# Nanobody binder notes: DUF4240 domain-containing protein (Bacillota)

Target sequence, numbered sequentially along the chain: MTIANYIYIAVISGYYSKSDWQGWADKQILNNNDVEEWVYKISLAKDIDELCTAVYDKKIEECYYENNEFSQYDAVVGYYYMLYIEKRISLYALIDRLSDDDDISAESSIHEQENFYIIFDKINKDSELISDSLFIKSMHDLFEPFRKIAEEQKQQLELY

Starting nanobody, numbered sequentially as well, not by an antibody scheme: QVKLEESGGGLVQAGGSLRLSCAASGSTYKLLSNGWFRQAPGKEREFVADIMIDDGTTYYADSVKGRFTIYRDNYKNTVYLQMNSLKPEDTAVYYCNALDQRFFQNYWGQGTQVTVSS

Computed backbone of the complex, before any changes:
Amino acid sequence: MTIANYIYIAVISGYYSKSDWQGWADKQILNNNDVEEWVYKISLAKDIDELCTAVYDKKIEECYYENNEFSQYDAVVGYYYMLYIEKRISLYALIDRLSDDDDISAESSIHEQENFYIIFDKINKDSELISDSLFIKSMHDLFEPFRKIAEEQKQQLELY
Amino acid sequence: QVKLEESGGGLVQAGGSLRLSCAASGSTYKLLSNGWFRQAPGKEREFVADIMIDDGTTYYADSVKGRFTIYRDNYKNTVYLQMNSLKPEDTAVYYCNALDQRFFQNYWGQGTQVTVSS
């Protein structure tokens, strides 16, 4: 089971806020008699650094049993897209973020489908492109597989 | 990307020793840990040993404690598994593993066969 990885990825991508990770942990504590200590530490975590500390040992334990069919970097891309879909960031901000992330460019499979450096340059040179319906549709089509990865992780967190 | 290349497997008699090597290349600066898993025919892949790159902390499966030693040459980006007092049940394909620091992404080698005869 990779649940500590799932909450970590949801948080570090910016999709889960402090209230989200604390709400998740508090739900586990209220609904279960035998809650592991790392979950209590998540409930008490004041910031990202404390969250990372809270999940550290459990994430390493999970990795000993993990057999991922997808890159964790692809899940992060999915969460970035979900932020845009939920209107928490603009499409411009999504593309800017992807154009500026060397690790995502090296590790996520999305770069095999599009070069975001090039897209970012284009939308900066043609301010109407980002509002174009065909461009927007092409972005939705591009990100849909990544959205599905993140949504599955989110569903696993909610069902835990 | 991180690429892992194992070597050092082979055939050995029970009680013998082997040393496995795994050279890491690519974006190795981002690695948190480096280790070994194994898979015997008809069984699930299982953890063998791991070493934390920054502080050298080691972890071992109970089945190999006292017989196997993991160590790393950080200059060569190479992890080693010294396997002593080998038993037939140690027969497996041994996989090098590395874990990245940022998102805990696993990287796997292609595997090297270790066969321990009675």
């Amino acid at each position: 089971m990779t649940i500590a990885n799932y909450i970590y990825i949801a948080v570090i991508s910016g999709y889960y806020s402090k209230s989200d990770w604390q709400g998740w942990a508090d739900k586990q504590i209220l609904n279960n008699n035998d809650v592991e200590e790392w979950v209590y530490k998540i409930s008490l975590a004041k910031d990202i650094d404390e969250l990372c500390t809270a999940v550290y040992d459990k994430k390493i334990e999970e990795c000993y049993y993990e057999n991922n069919e997808f890159s964790q970097y692809d899940a992060v891309v999915g969460y970035y897209y979900m932020l845009y879909i939920e209107k928490r960031i603009s499409l411009y901000a999504l593309i800017d973020r992807l154009s500026d992330d060397d690790d995502i460019s090296a590790e996520s499979s999305i770069h095999e489908q599009e070069n975001f450096y090039i897209i970012f340059d284009k939308i900066n040179k043609d301010s109407e492109l980002i509002s174009d319906s065909l461009f927007i549709k092409s972005m939705h089509d591009l990100f849909e597989p990544f959205r599905k990865i993140a949504e599955e992780q989110k569903q696993q967190l909610e069902l835990y | 990307q991180v690429k892992l290349e194992e070597s050092g497997g082979g055939l050995v008699q029970a009680g013998g020793s082997l040393r496995l090597s795994c050279a890491a290349s690519g974006s190795t600066y981002k690695l948190l840990s480096n280790g070994w898993f194994r898979q015997a025919p008809g069984k699930e892949r299982e953890f063998v040993a791991d070493i934390m790159i920054d502080d050298g902390t080691t972890y071992y499966a109970d089945s190999v404690k006292g017989r196997f030693t993991i160590y790393r040459d950080n200059y060569k980006n190479t992890v080693y598994l010294q396997m002593n007092s080998l038993k037939p049940e140690d027969t497996a394909v041994y996989y090098c593993n590395a874990l990245d620091q940022r998102f805990f992404q696993n990287y796997w080698g292609q595997g090297t066969q270790v066969t321990v005869s009675s």

The structures and every binding effect described here are computed predictions, not measurements.

## 1. K30V, R102P, F103L

This design carries K30V in CDR1 with R102P and F103L in CDR3. In the starting nanobody, K30 forms a salt bridge with the target's E107. R102 pairs with the target's D101 and D103, and its backbone hydrogen-bonds to Y8. F103 sits against I9, I12, Y73 and V76 on the target's helices.

The combination is strongly disfavored by the calculation, so the starting design remains the running best. The model gives no reliable placement for the new side chains. A likely factor is charge: V30 and P102 both remove a positive group that faces target acids.

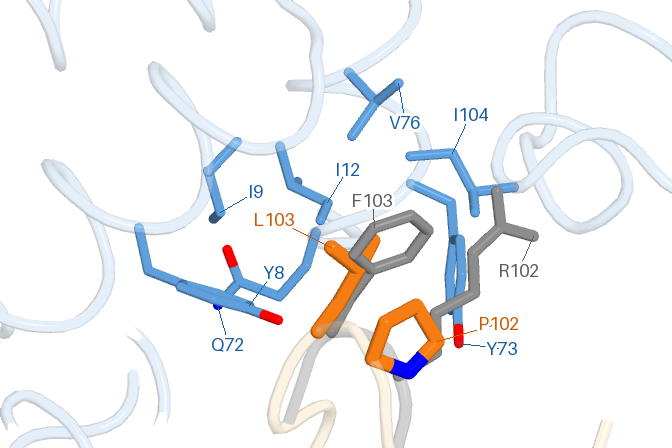
Close-up of F103L and R102P, with the old side chains gray, the new ones orange and target residues including Y8, I9, I12, Y73 and V76 in blue. Dashes in these pictures mark polar contacts in a single prediction; a bond that most other predictions lack is treated as absent in the text.

## 2. L99F, R102G, F103W

Three CDR3 mutations go in together: L99F, R102G and F103W. L99 rests on the target's C63, R102 holds the acidic pair D101 and D103, and F103 fills the patch around I9, I12, Y73 and V76.

This is a much poorer predicted binder than the running best, which is unchanged. Its interface is not modelled with confidence, so no new contacts can be read. G102 has no side chain to offer the target's acids, which probably contributes; the shares of the two larger aromatics are unknown.

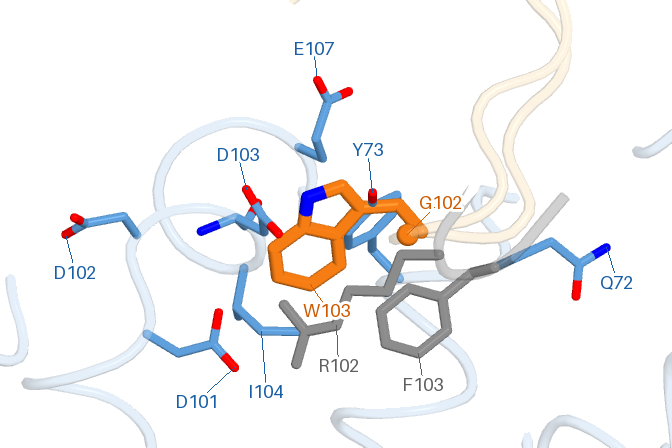
Close-up of F103W and R102G, the variant laid onto the earlier design's pose, with target residues including Y73, D101, D103 and E107.

## 3. Y29H, D50P, F103W

Here Y29H in CDR1 and D50P in CDR2 join F103W in CDR3. Y29 makes only marginal contact with the target's D103. D50 hydrogen-bonds to the target's Y64 and lies against it, while F103 covers the I9, I12, Y73 and V76 patch.

The predicted effect is negative, and large; the starting design is kept. Where the new residues settle is uncertain. Proline's side chain cannot hydrogen-bond, so P50 presumably gives up the polar link to Y64.

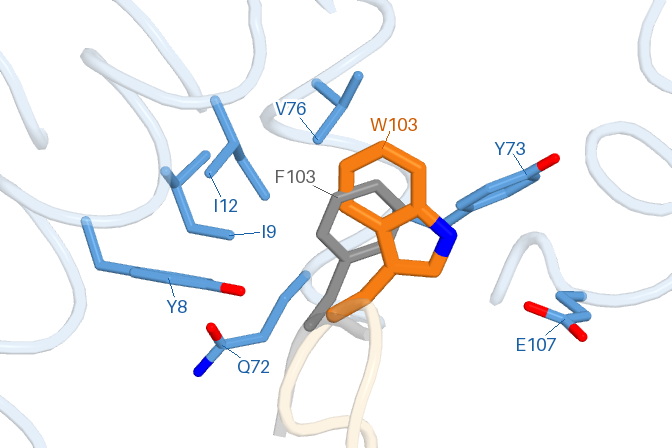
Close-up of F103W, with target residues including I9, I12, Y73 and V76.

## 4. Y59D, F103Y, N106F

The mutations are Y59D in CDR2, and F103Y and N106F in CDR3. Y59 lies near the target's Y64 with little contact, and N106 is similarly marginal beside C63 and E66. F103 is the most buried-looking of the three, against I9, I12, Y73 and V76.

Together they are expected to reduce affinity greatly, and the running best stands. The predicted pose is too uncertain to show what replaces the old contacts. One plausible cost is D59, which swaps an aromatic ring near Y64 for a small charged group.

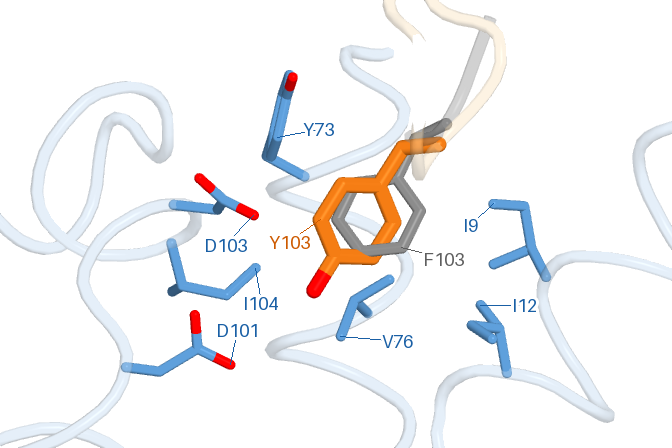
Close-up of F103Y, with target residues including I9, I12, Y73, V76 and D103.

## 5. Y59F, F104Y, Y107K

This design combines Y59F in CDR2 with F104Y and Y107K in CDR3. Y59 only grazes the target's Y64. F104 is held among Y56, K59, I60 and C63, and Y107 both hydrogen-bonds to and lies against the target's E107.

The trio is predicted to weaken binding by a wide margin, leaving the starting design in place. No dependable contacts emerge for the new residues. K107 could in principle pair with E107, so charge alone does not explain the result; the added hydroxyl of Y104 may sit poorly in a largely nonpolar pocket.

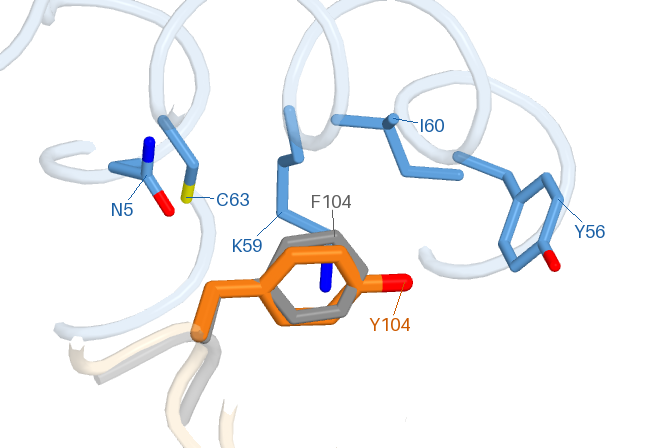
Close-up of F104Y, with target residues N5, Y56, K59, I60 and C63.

## 6. K30W, R102V, Y107R

K30W in CDR1 is paired with R102V and Y107R in CDR3. The starting K30 and Y107 both engage the target's E107, by salt bridge and hydrogen bond respectively, while R102 bridges D101 and D103.

Set against the running best, this is a far poorer predicted binder, and it is not carried forward. The modelled interface is again unreliable. V102 and W30 each lose a positive charge near target acids, and R107 apparently does not make up for it.

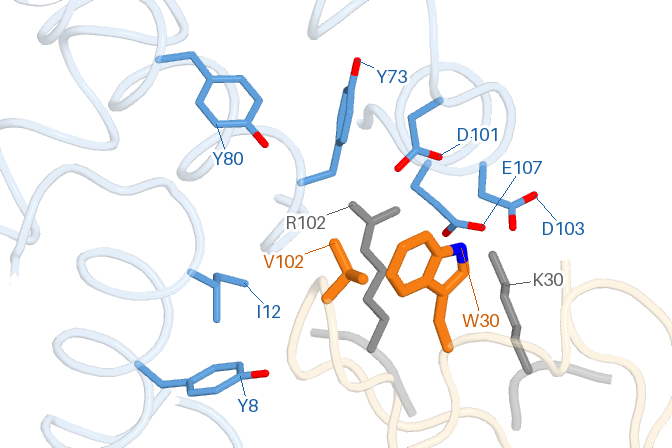
Close-up of R102V and K30W, with target residues including Y8, Y73, D101, D103 and E107.

## 7. Y59F, D100E, Y107N

Y59F in CDR2 returns, now with D100E and Y107N in CDR3. Y59 is at the edge of the target's Y64. D100 hydrogen-bonds to Y73 and packs against it, and Y107 uses both its ring and a hydrogen bond at E107.

The calculation disfavors the change clearly, though less severely than the designs before it, and the starting design is retained. The new contacts cannot be assigned. N107 is smaller and has no ring, which may cost packing against E107; E100 keeps the charge but is longer.

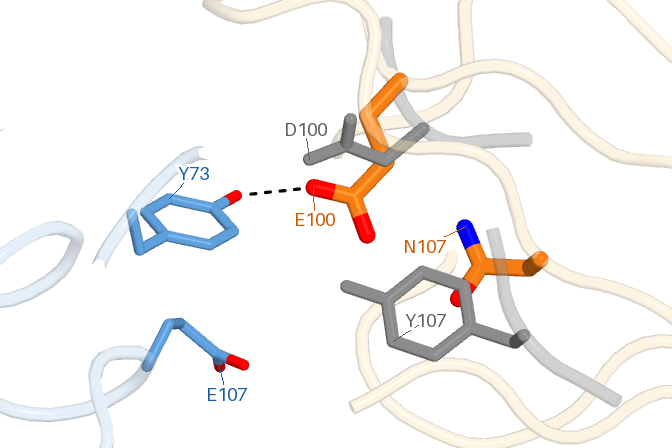
Close-up of D100E and Y107N, with target residues Y73 and E107.

## 8. M52I, Y59I, R102H

Two CDR2 mutations, M52I and Y59I, accompany R102H in CDR3. M52 rests on the target's I60, Y59 lies close to Y64, and R102 supplies the salt bridges to D101 and D103.

Binding is predicted to weaken plainly, so nothing changes in the running best. The model does not settle on a trustworthy arrangement. Histidine is mostly uncharged near neutral pH, so H102 is probably a weaker partner for the two aspartates than arginine.

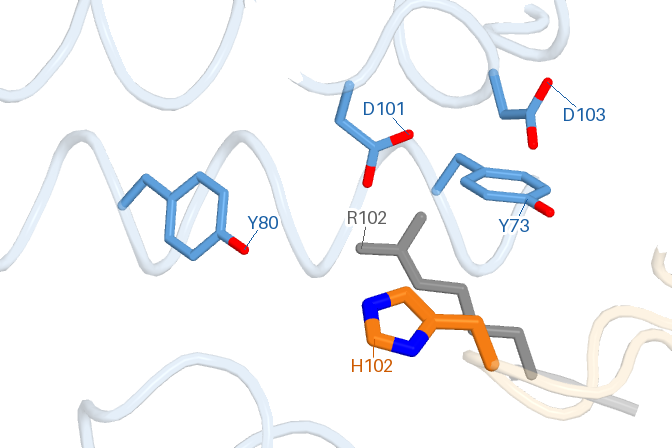
Close-up of R102H, with target residues Y73, Y80, D101 and D103.

## 9. L99F, F104L, Y107S

All three mutations fall in CDR3: L99F, F104L and Y107S. L99 touches the target's C63, F104 occupies the pocket of Y56, K59, I60 and C63, and Y107 contacts E107.

The predicted effect is negative, of plain size, and the starting design is still the running best. No firm new contacts can be described. L104 and S107 remove two aromatic rings from the interface, a reasonable but unseparated explanation.

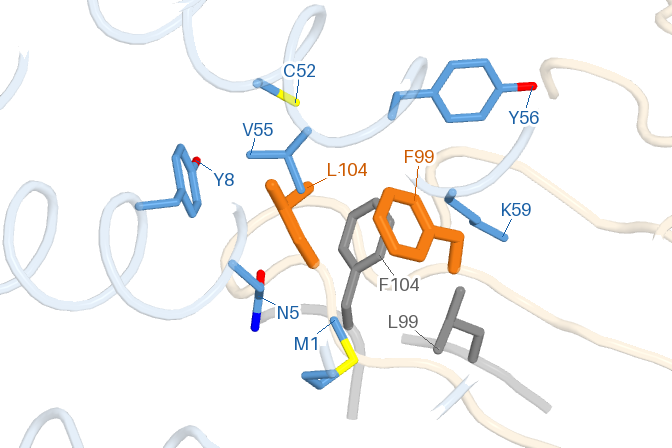
Close-up of F104L and L99F, with target residues including N5, Y8, Y56 and K59.

## 10. R102K, F103Y, N106K

Another CDR3 trio: R102K, F103Y and N106K. R102 pairs with the target's D101 and D103 and hydrogen-bonds to Y8 through its backbone. F103 covers I9, I12, Y73 and V76, and N106 sits loosely by C63 and E66.

This design is strongly favored by the calculation and becomes the running best. K102 keeps the backbone bond to Y8 and a salt bridge to D103. Y103 holds the same four-residue patch, and K106 now hydrogen-bonds to the backbones of C63 and E66. The added polar contacts at K106 may help, but the trio's gain cannot be divided.

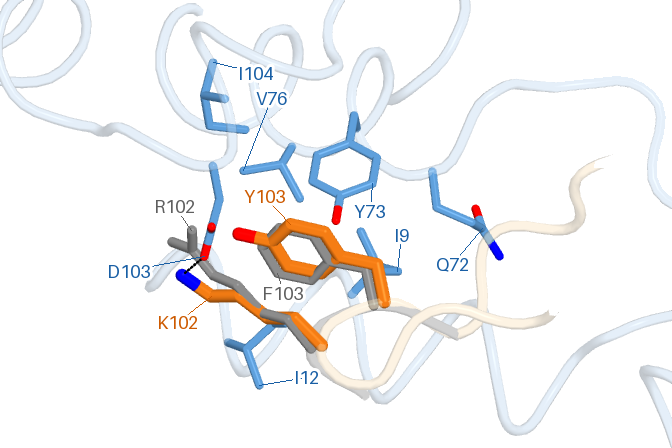
Close-up of F103Y and R102K, with target residues including I9, I12, Y73, V76 and D103.

## 11. Y59D, L99F, K102L

Building on the new running best, this design adds Y59D in CDR2, and L99F and K102L in CDR3. Y59 now packs on the target's Y64, L99 on C63, and K102 bridges D103.

It is expected to reduce affinity sharply, and the design from trial 10 is kept. The new side chains have no dependable modelled positions. L102 cannot form a salt bridge, and D59 adds a negative charge to a binder facing several target acids; either could contribute.

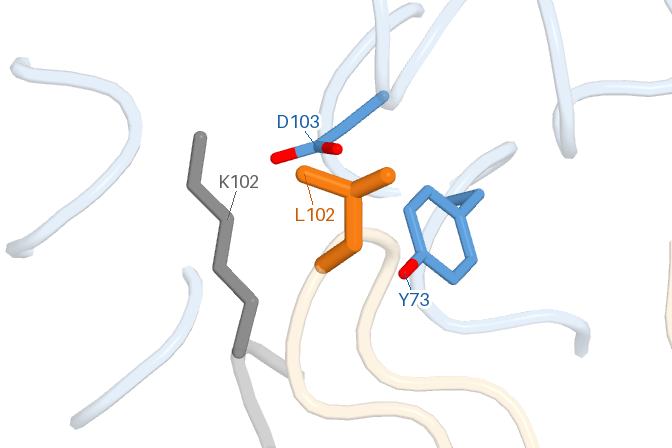
Close-up of K102L, the variant laid onto the earlier design's pose, with target residues Y73 and D103.

## 12. I53L, D100N, Q101K

I53L in CDR2 is combined with D100N and Q101K in CDR3. Neither I53 nor Q101 has a steady target contact, whereas D100 hydrogen-bonds to the target's Y73 and packs on it.

The set is predicted to strengthen binding, a plain gain, and it replaces the running best. N100 keeps its contacts with Y73 and adds a hydrogen bond to D103. K102 shifts its salt bridge from D103 to D101, while K106 loses its bond to E66. L53 and K101 still touch nothing steadily. Removing a negative charge beside D103 is a likely benefit.

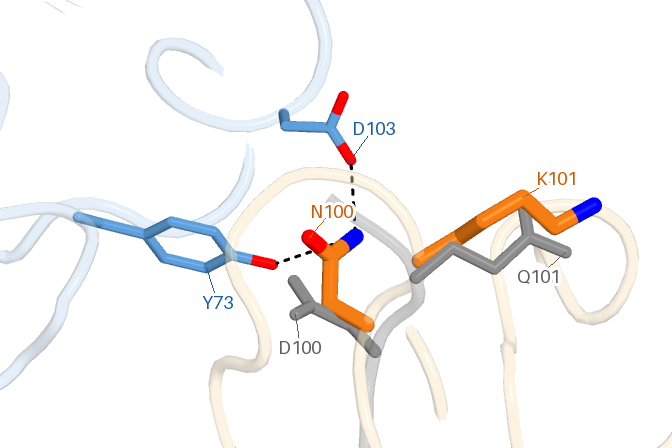
Close-up of D100N and Q101K, with target residues Y73 and D103.

## 13. L99F, N100D, F104E

L99F, N100D and F104E all lie in CDR3. L99 contacts the target's C63, N100 hydrogen-bonds to Y73 and D103, and F104 fills the pocket of Y56, K59, I60 and C63.

The calculation disfavors this design heavily, and the trial 12 design stays. Its contacts are not resolved with confidence. E104 puts a charge into a mostly nonpolar pocket, and D100 restores a negative group near D103, so both may hurt.

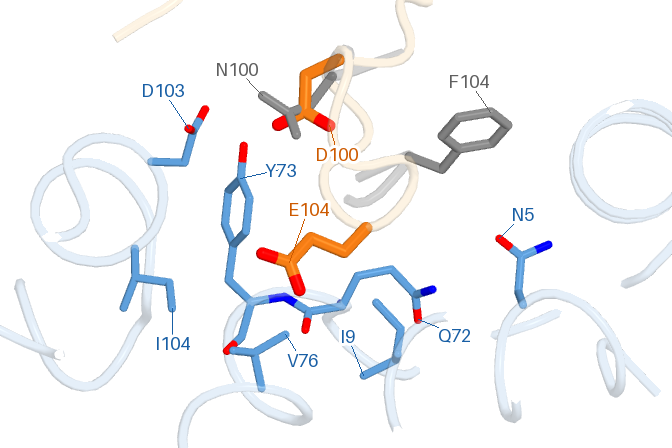
Close-up of F104E and N100D, the variant laid onto the earlier design's pose, with target residues including N5, I9, Y73, V76 and D103.

## 14. N34M, N100D, K106N

N34M in CDR1 comes with N100D and K106N in CDR3. N34 has no steady target contact. N100 bonds to the target's Y73 and D103, and K106 bonds to the backbone of C63 and packs on it.

This is a much poorer predicted binder, and the running best is unchanged. Here the interface is resolved: D100 retains only the bond to Y73, and N106 barely reaches C63 and E66. K30 gains salt bridges to D103 and E107, but these evidently do not compensate. Lost polar contacts at 100 and 106 are the likeliest reason.

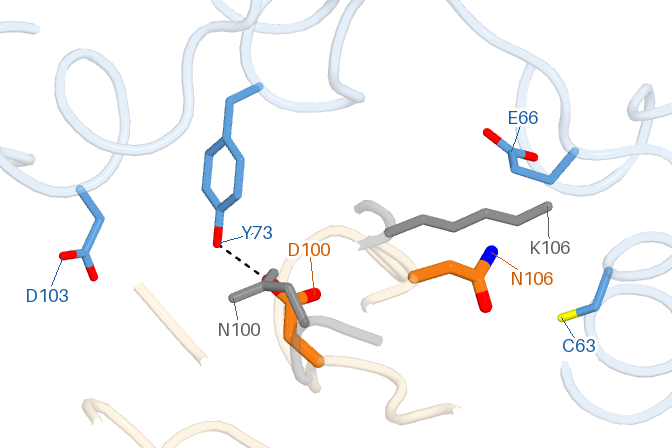
Close-up of K106N and N100D, with target residues C63, E66, Y73 and D103.

## 15. L99A, Q105N, K106N

The last design changes L99A, Q105N and K106N, all in CDR3. L99 and K106 meet at the target's C63. Q105 hydrogen-bonds to S71 and to the backbone of Q72, and packs on Y73.

Binding is predicted to weaken greatly, so the running best is retained. The replacement contacts remain unclear. All three new side chains are shorter, and probably reach the target less well.

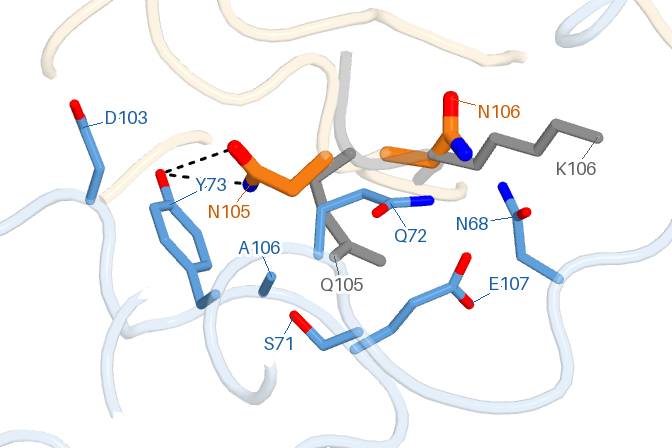
Close-up of Q105N and K106N, with target residues including S71, Q72, Y73 and E107.

## Overall best

The best predicted binder is the trial 12 design, which differs from the start by I53L, D100N, Q101K, R102K, F103Y and N106K: QVKLEESGGGLVQAGGSLRLSCAASGSTYKLLSNGWFRQAPGKEREFVADIMLDDGTTYYADSVKGRFTIYRDNYKNTVYLQMNSLKPEDTAVYYCNALNKKYFQKYWGQGTQVTVSS

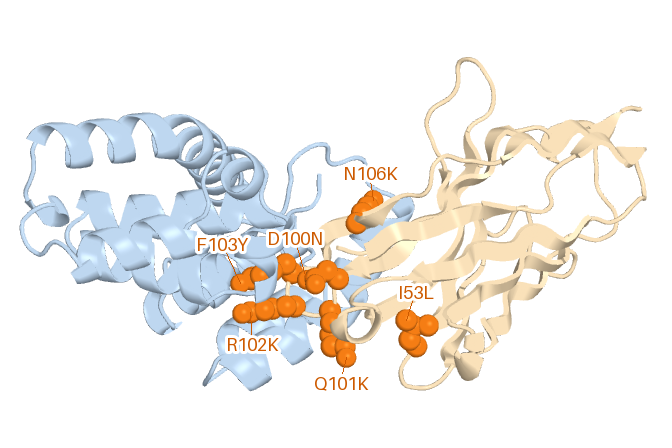
The whole final complex, with the target pale blue, the binder pale orange and the side chains that differ from the start shown as orange spheres.

## What this target wants from a binder

The predictions favor a CDR3 that combines aromatic packing with positive charge. Position 103 needs an aromatic ring against the target's I9, I12, Y73 and V76. Tyrosine appears in the best design, but also in a losing trio, so its neighbors matter. Phenylalanine at 104 suits the pocket of Y56, K59, I60 and C63; tyrosine, leucine and glutamate there appear only in losing sets.

At 102, a long, positive side chain suits the target's D101 and D103: arginine serves the start and lysine the best design, while proline, glycine, valine, histidine and leucine all come with losses. Asparagine at 100 looks preferable to an acid near D103, and lysine at 106 to asparagine beside C63, though neither is tested alone.

Leucine at 99, glutamine at 105 and tyrosine at 107 are best left in place, as is D50 in CDR2, which bonds to Y64. Y59 also packs there, and its replacements never win. What to avoid is extra negative charge near the target's acids, and shortened or charged side chains in the nonpolar pockets. Because every design changes three residues at once, these remain leanings, not isolated effects.